The starting design is an antibody Fv directed at a bacterial protein annotated as a probable Fe(2+)-trafficking protein. The structures and binding outcomes described here all come from computation, and none has been measured.

Target: MARMVHCVKLGREAEGLEKPPLKGEVGKRIFENVSKDAWRMWLEHSKMLINEYRLDLISEAGQRIWMTELDKYFFSGGTEAAQPPPDYVAPKDKQE

Starting design: VH: QVQLVQSGAEVKKTGSSVKVSCKASGYTSTDYYMHWVRQAPGQALEWMGHFDLEDGSIKYNDKFKGRVTLTVDRSMSTAYMELSSLRSEDTAMYYCKTEGFFSNYWGQGTMVTVSS VL: DIVMTQSPDSLAVSLGERATINCKSSQSLLDSDQGLNFLTWYQQKPGQPPKLLIYWAEFRASGVPDRFSGSGSGTDFTLTISSLQAEDVAVYYCQNSLTGRLTFGQGTKVEIK

A model of the two together, with the target as the first chain:
Amino acid sequence: MARMVHCVKLGREAEGLEKPPLKGEVGKRIFENVSKDAWRMWLEHSKMLINEYRLDLISEAGQRIWMTELDKYFFSGGTEAAQPPPDYVAPKDKQE
Amino acid sequence: QVQLVQSGAEVKKTGSSVKVSCKASGYTSTDYYMHWVRQAPGQALEWMGHFDLEDGSIKYNDKFKGRVTLTVDRSMSTAYMELSSLRSEDTAMYYCKTEGFFSNYWGQGTMVTVSS
Amino acid sequence: DIVMTQSPDSLAVSLGERATINCKSSQSLLDSDQGLNFLTWYQQKPGQPPKLLIYWAEFRASGVPDRFSGSGSGTDFTLTISSLQAEDVAVYYCQNSLTGRLTFGQGTKVEIK
């Protein structure tokens, strides 16, 4: 049975992701508020951003831009735009 | 820019154990697993197991029949792979590597030579 | 385990010509939930760890020249070097990570003809 979420992008109930697509608080937020279809729409949109900005998603700078644009795409870049870029997710390996 | 620095080369006798360390620095923590992969001389890469750095779960390649133990010391930012009951066919370069949505970094490798 | 099969095992290509390496997986690497193919390409030179070239089948890593490209979906993937350079002599590996159990192709050795 498909898990349903109220998708913030589609504005309706839709099939959700089976697991968070990212670790940490951002992944949880997407898992709870973004449908499978909306996530796929974002990934297609992000390909244009990657090409336009020449992003490398393995780099810190590339991830920061990608995450900023993700927040804008789903959450209007407003209230939740205060969330940190990926490097603000509590890094487990820096907990020494 | 994650850097993974592994411990130095080891020469071991059959039947003994080896413990390879992998210290991580300068990383960004998103969707992150620490994997161990080995490569015998002239051979392909072979996955040994992984440690999920978020929830602490571990998976092993059953080919090694419980000879592999993966651990992490979070206070030292160091992952460990221990291989017991060494055989000559365990002679290989051993790598740690990260794997995740945004993470794919390799250690420099640790050569382990097993002789009788 | 997902079996990764590369072809050819070795490839000799004239300088400036196109090199094409194929990788087949025994199961689809397309995560239907995310629509991403969990397939990675590496370049490895003697005495060095593998170097990341392409992730998620099609995305080029930082510092990788534009002549390298990845394509394919599901079970069939291709690494293309559009104009082979001398520094591209290496062994190339494909990797899957769909199940969290990494498996690798046997490698393809690329040489200058």

Binder residues are marked HC (heavy chain) or LC (light chain), and unmarked residues belong to the target. Numbering runs sequentially along each chain rather than following an antibody scheme.

CDR-H3 rests HC F101 and HC F102 on a hydrophobic patch that includes target L22, L57 and W66, while CDR-H1 and CDR-H2 surround target K23. CDR-L1 reaches target L17, E18, W39, R40 and L43, and CDR-L2 meets K47, I50, D56 and L57. Each round makes substitutions in the incumbent, the best design so far, and is compared with it.

## Round 1: CDR-H1

The substitutions are HC S29T, D31E and Y33I. HC S29 has no steady contact, while HC D31 and HC Y33 lie against target K23. With these changes, the predicted association seems to hold, and the incumbent stays. Both replacements at HC 31 and 33 still touch K23, suggesting that its flexible side chain accepts varied neighbours.

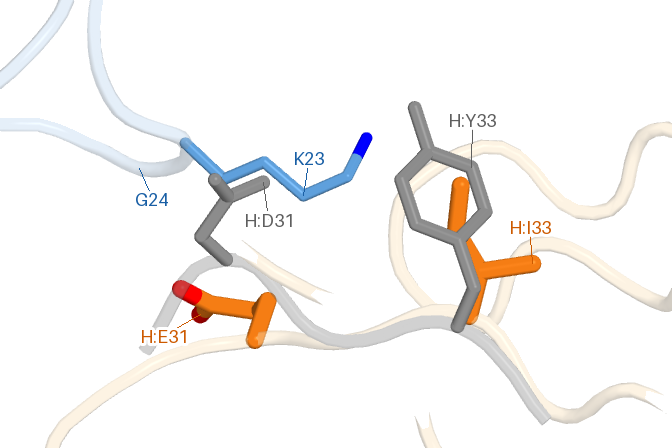
HC D31E and Y33I by target K23 and G24, with the old binder laid onto the new pose (old side chains gray, new ones orange, target blue). In every panel, a dashed line is a polar contact in that particular model; a bond that most other predictions lack is treated as absent in the text.

## Round 2: CDR-H1 and CDR-L2

HC S29D changes the same non-contacting serine, and LC S62N replaces one that touches target D56 and hydrogen-bonds to it through its own backbone. Once both are introduced, the design is predicted to be neither a tighter nor a weaker binder, so neither is kept. LC N62 repeats those contacts, as is plausible for a bond made by the main chain.

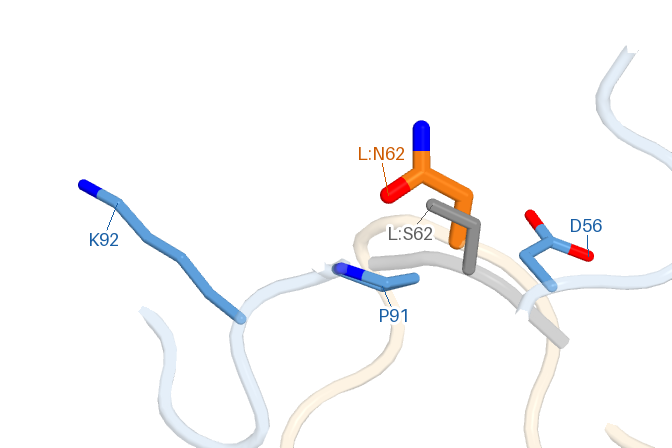
LC S62N with target D56, P91 and K92.

## Round 3: CDR-H2, CDR-H3 and CDR-L1

This round combines HC E54D, HC F102L and LC Q34D. HC E54 forms a salt bridge with target K23 and bonds to the G24 backbone. HC F102 contacts L22, L57, Q63, W66 and M67, and LC Q34 leans on W39.

The variant's predicted affinity is higher than the incumbent's, and all three carry forward. HC D54 merely touches K23, HC L102 keeps L57, Q63 and W66, and LC D34 shifts to L43. Nearby, LC D31 gains a salt bridge to K19 and LC D33 bonds to the K19 backbone, though LC E58 loses its bridge to K47. CDR-L1 may sit better, but this round alone cannot assign credit.

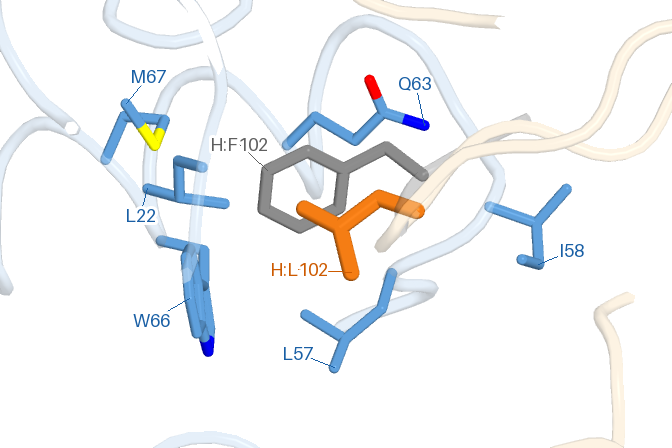
HC F102L among target L22, L57, I58, Q63, W66 and M67.

## Round 4: LC 34

LC D34Q restores glutamine in place of the aspartate touching target L43. Our model estimates that this diminishes binding, so aspartate stays. The glutamine packs against and hydrogen-bonds to W39, but LC D33 loses its bond to the K19 backbone. The shorter, acidic side chain may position the loop better beside a helix bearing target K36 and R40.

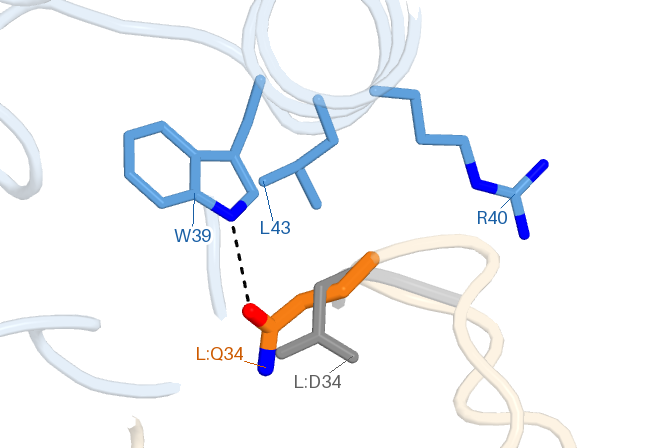
LC D34Q with target W39, R40 and L43.

## Round 5: LC 35

LC G35A adds a methyl group to a residue that only grazes target R40. Predicted affinity is similar to the incumbent's, and glycine is retained. Alanine is just as peripheral, so the methyl apparently neither clashes nor buries useful surface.

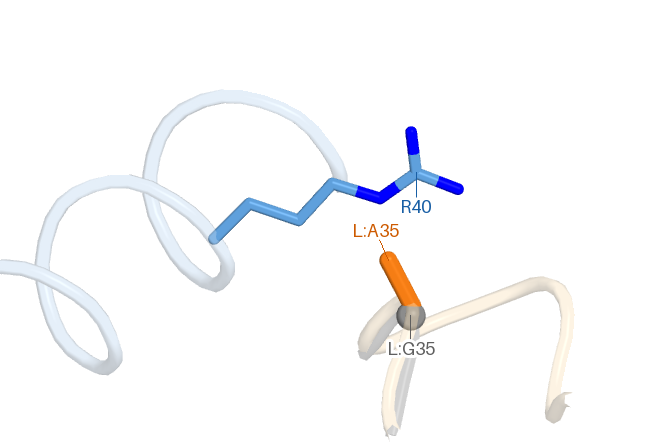
LC G35A near target R40.

## Round 6: CDR-H2 and CDR-L1

The substitutions are HC D52Y, HC D54Y and LC S32W. HC D52 forms a salt bridge with target K23, which HC D54 also touches. LC S32 hydrogen-bonds to E18 and, through its backbone, to R40.

With these applied, predicted binding is greatly reduced, and the set is dropped. The complex cannot be modelled with confidence, so its contacts are unknown. Aromatic rings may crowd these polar sites, but no single substitution can be blamed.

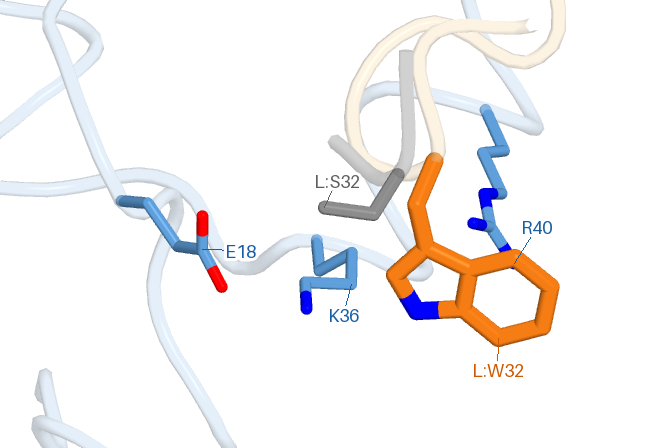
LC S32W with target E18, K36 and R40.

## Round 7: LC 59

LC F59M replaces a ring lying against target K47. With methionine, the predicted association seems to improve, and this becomes the incumbent. LC M59 contacts both K47 and I50, probably because a flexible chain follows the helix surface more easily. Elsewhere, HC F101 gains L43, LC D34 bonds to W39 and HC Y32 bonds to the K23 backbone, while HC L102 and LC W56 lose L57.

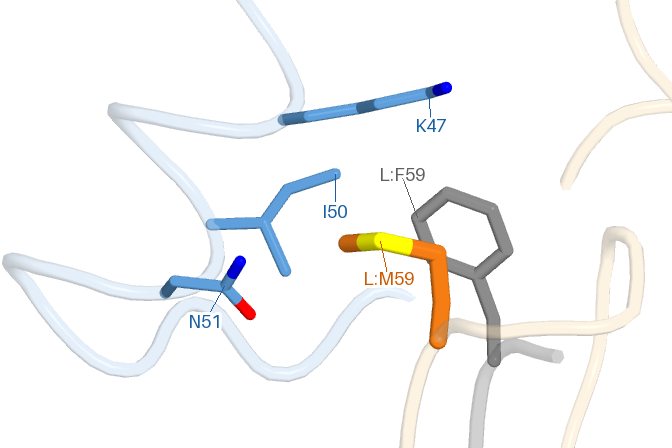
LC F59M with target K47, I50 and N51.

## Round 8: HC 52 and LC 32

HC D52N neutralizes a salt-bridge partner of target K23, and LC S32K changes the residue whose backbone bonds to R40. The resulting design is expected to bind neither more tightly nor more weakly, and the incumbent stands. LC K32 keeps the backbone bond. HC N52 has no steady contact, and the bridges from LC D31 and LC D33 to K19 also disappear, suggesting that these ion pairs add little.

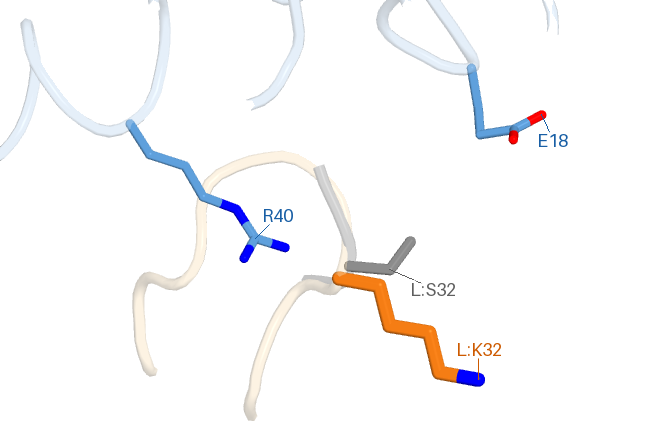
LC S32K with target E18 and R40.

## Round 9: LC 32 and LC 58

LC S32Q revisits the position bonded to target R40, and LC E58D shortens an acid that is again paired with K47. Computed affinity is about the same as the incumbent's, so neither is adopted. The backbone bond to R40 survives, whereas LC D58 has no steady contact. The K47 bridge therefore looks dispensable, at least with an acid still in place.

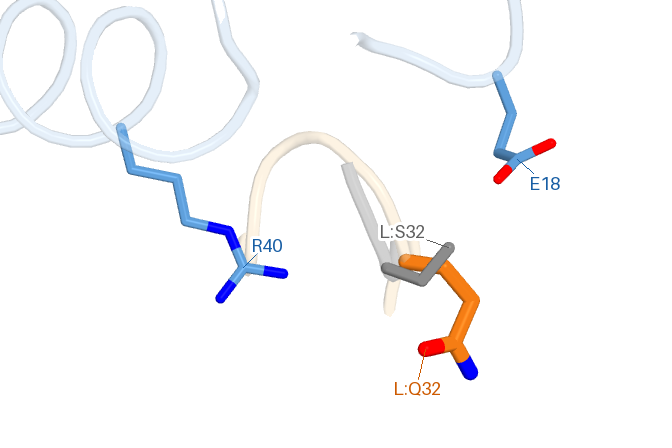
LC S32Q with target E18 and R40.

## Round 10: LC 31

LC D31S removes an aspartate that forms a salt bridge with target K19. Our model estimates that this boosts binding, and serine carries forward. LC S31 only brushes R40, and LC D33 also loses its bridge to K19. These contacts do not explain the gain. One possibility is that an acid-rich loop benefits from less charge near target E18.

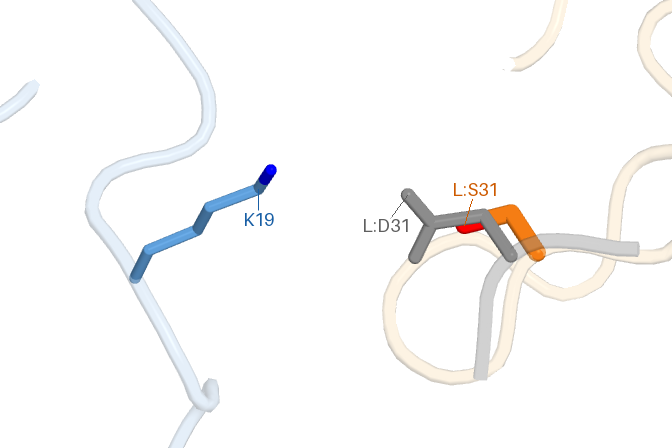
LC D31S with target K19.

## Round 11: CDR-H3, CDR-L1 and CDR-L2

This round makes HC N104D, LC L36W and LC S62V. HC N104 skims target I58, LC L36 rests on L43, and LC S62 touches D56 and P91.

Predicted affinity is far lower than the incumbent's, and all three are discarded. HC D104 and LC V62 keep the old contacts. LC W36 extends to K47, while LC W56 loses its contact with that lysine. Crowding by the new tryptophan is plausible, but the added charge or the branched valine could also be responsible.

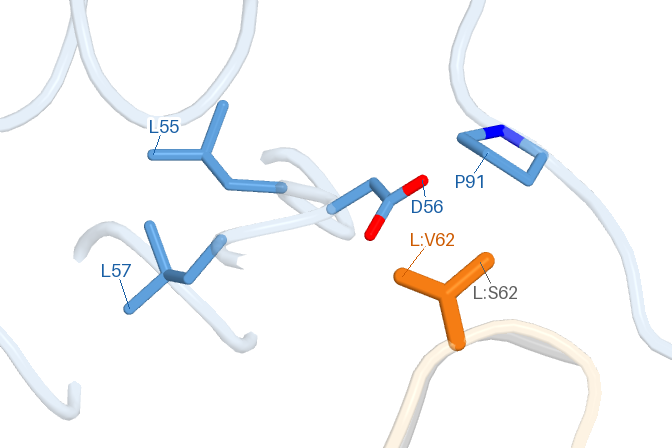
LC S62V with target L55, D56, L57 and P91.

## Round 12: HC 104 and HC 105

HC N104T changes a residue at the edge of target I58, and HC Y105L replaces a tyrosine that packs on I58 and bonds to its backbone. With both applied, binding is predicted to be enhanced, making this the incumbent. The new residues scarcely touch I58, but neighbouring HC S103 now packs against it and hydrogen-bonds to Q63. The pair may act indirectly by letting CDR-H3 settle closer.

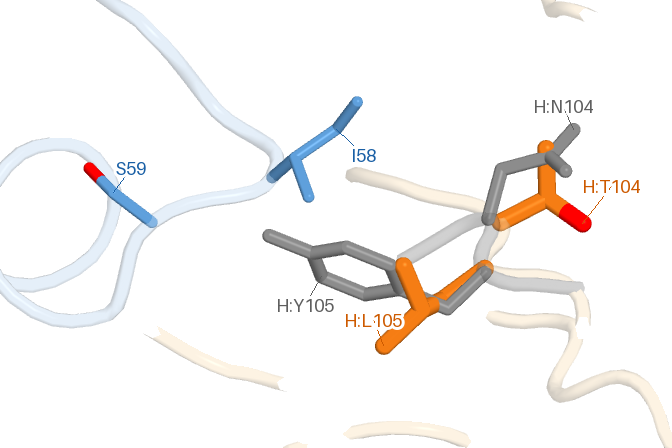
HC Y105L and N104T with target I58 and S59.

## Round 13: CDR-H3 and CDR-L2

The substitutions are HC S103G, HC T104M and LC W56S. HC S103 contacts target I58 and Q63, HC T104 grazes I58, and LC W56 lies against K47.

With these changes, the predicted association deteriorates sharply, and none is kept. HC G103 loses the Q63 bond and, like HC M104, hardly reaches I58. LC S56 has no steady contact, and LC Y55 comes off L57. Lost packing in both chains is a likely cause, though the shares cannot be separated.

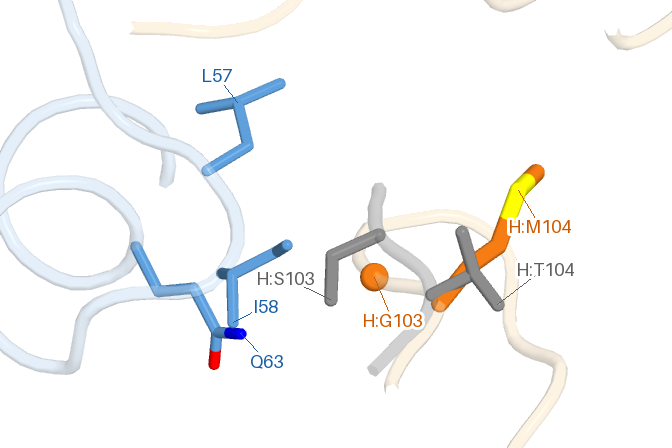
HC S103G and T104M with target L57, I58 and Q63.

## Round 14: LC 58

LC E58W replaces the glutamate paired with target K47. Once it is introduced, the design is predicted to be a much weaker binder, so glutamate stays. LC W58 packs on K47, while LC W56 loses K47 and LC Y55 loses L57. Aspartate gives up the same salt bridge without evident cost in round 9, so the likelier problem is bulk disturbing these neighbours, perhaps together with the lost charge.

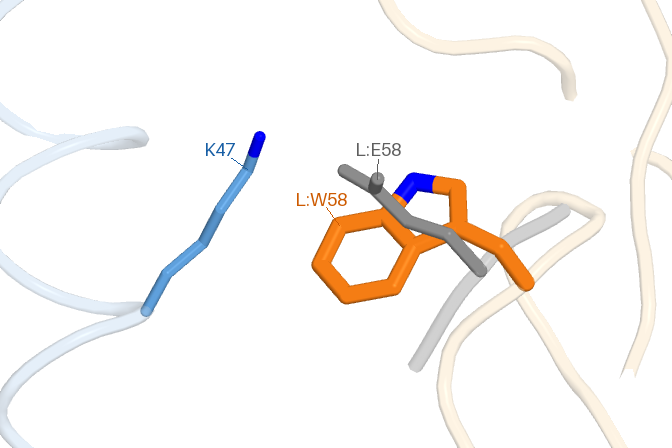
LC E58W with target K47.

## Round 15: LC 36

LC L36T shortens a side chain resting on target L43. The variant's predicted affinity is about the same, and the incumbent remains. Threonine only brushes L43 and K47, suggesting that the leucine's packing contributes little.

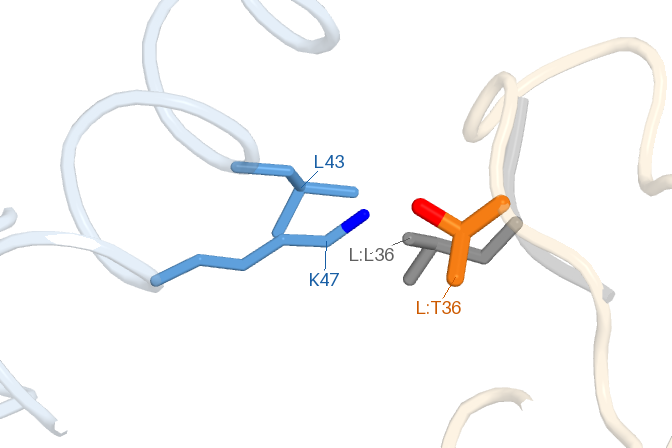
LC L36T with target L43 and K47.

## The resulting design

The best design is the one from round 12. It carries HC E54D, F102L, N104T and Y105L, with LC D31S, Q34D and F59M. Its interface is modelled with confidence, and it is predicted to bind far better than the starting design.

Final design: VH: QVQLVQSGAEVKKTGSSVKVSCKASGYTSTDYYMHWVRQAPGQALEWMGHFDLDDGSIKYNDKFKGRVTLTVDRSMSTAYMELSSLRSEDTAMYYCKTEGFLSTLWGQGTMVTVSS VL: DIVMTQSPDSLAVSLGERATINCKSSQSLLSSDDGLNFLTWYQQKPGQPPKLLIYWAEMRASGVPDRFSGSGSGTDFTLTISSLQAEDVAVYYCQNSLTGRLTFGQGTKVEIK

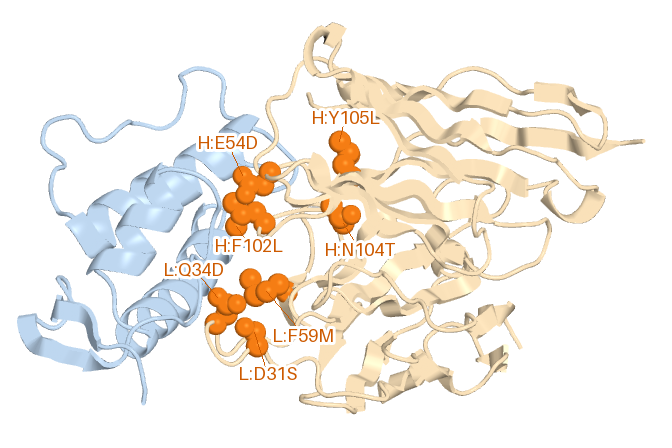
The whole final complex, with the target pale blue, the binder pale orange and side chains that differ from the start as orange spheres.

## What this target wants

The predictions favor hydrophobic CDR-H3 side chains at the centre. HC F101 covers target L22, W39, L43 and W66, and HC L102 covers L57, Q63 and W66, although neither is tested alone. Beside them, HC S103 engages I58 and Q63, apparently supported by threonine and leucine at HC 104 and 105.

The clearest individual preferences are in the light chain: aspartate over glutamine at LC 34 by target W39 and L43, serine over aspartate at LC 31, and methionine over phenylalanine at LC 59 against K47 and I50. The packing of LC Y55 on L57 and LC W56 on K47 also looks worth preserving. LC 32 bonds to R40 through its backbone and accepts several polar side chains.

Salt bridges to target K19, K23 and K47 appear individually expendable. The predictions disfavor tryptophan at LC 58 and, less certainly because they come in combinations, new aromatic bulk at HC 52, HC 54, LC 32 and LC 36, or trimming HC S103 and LC W56.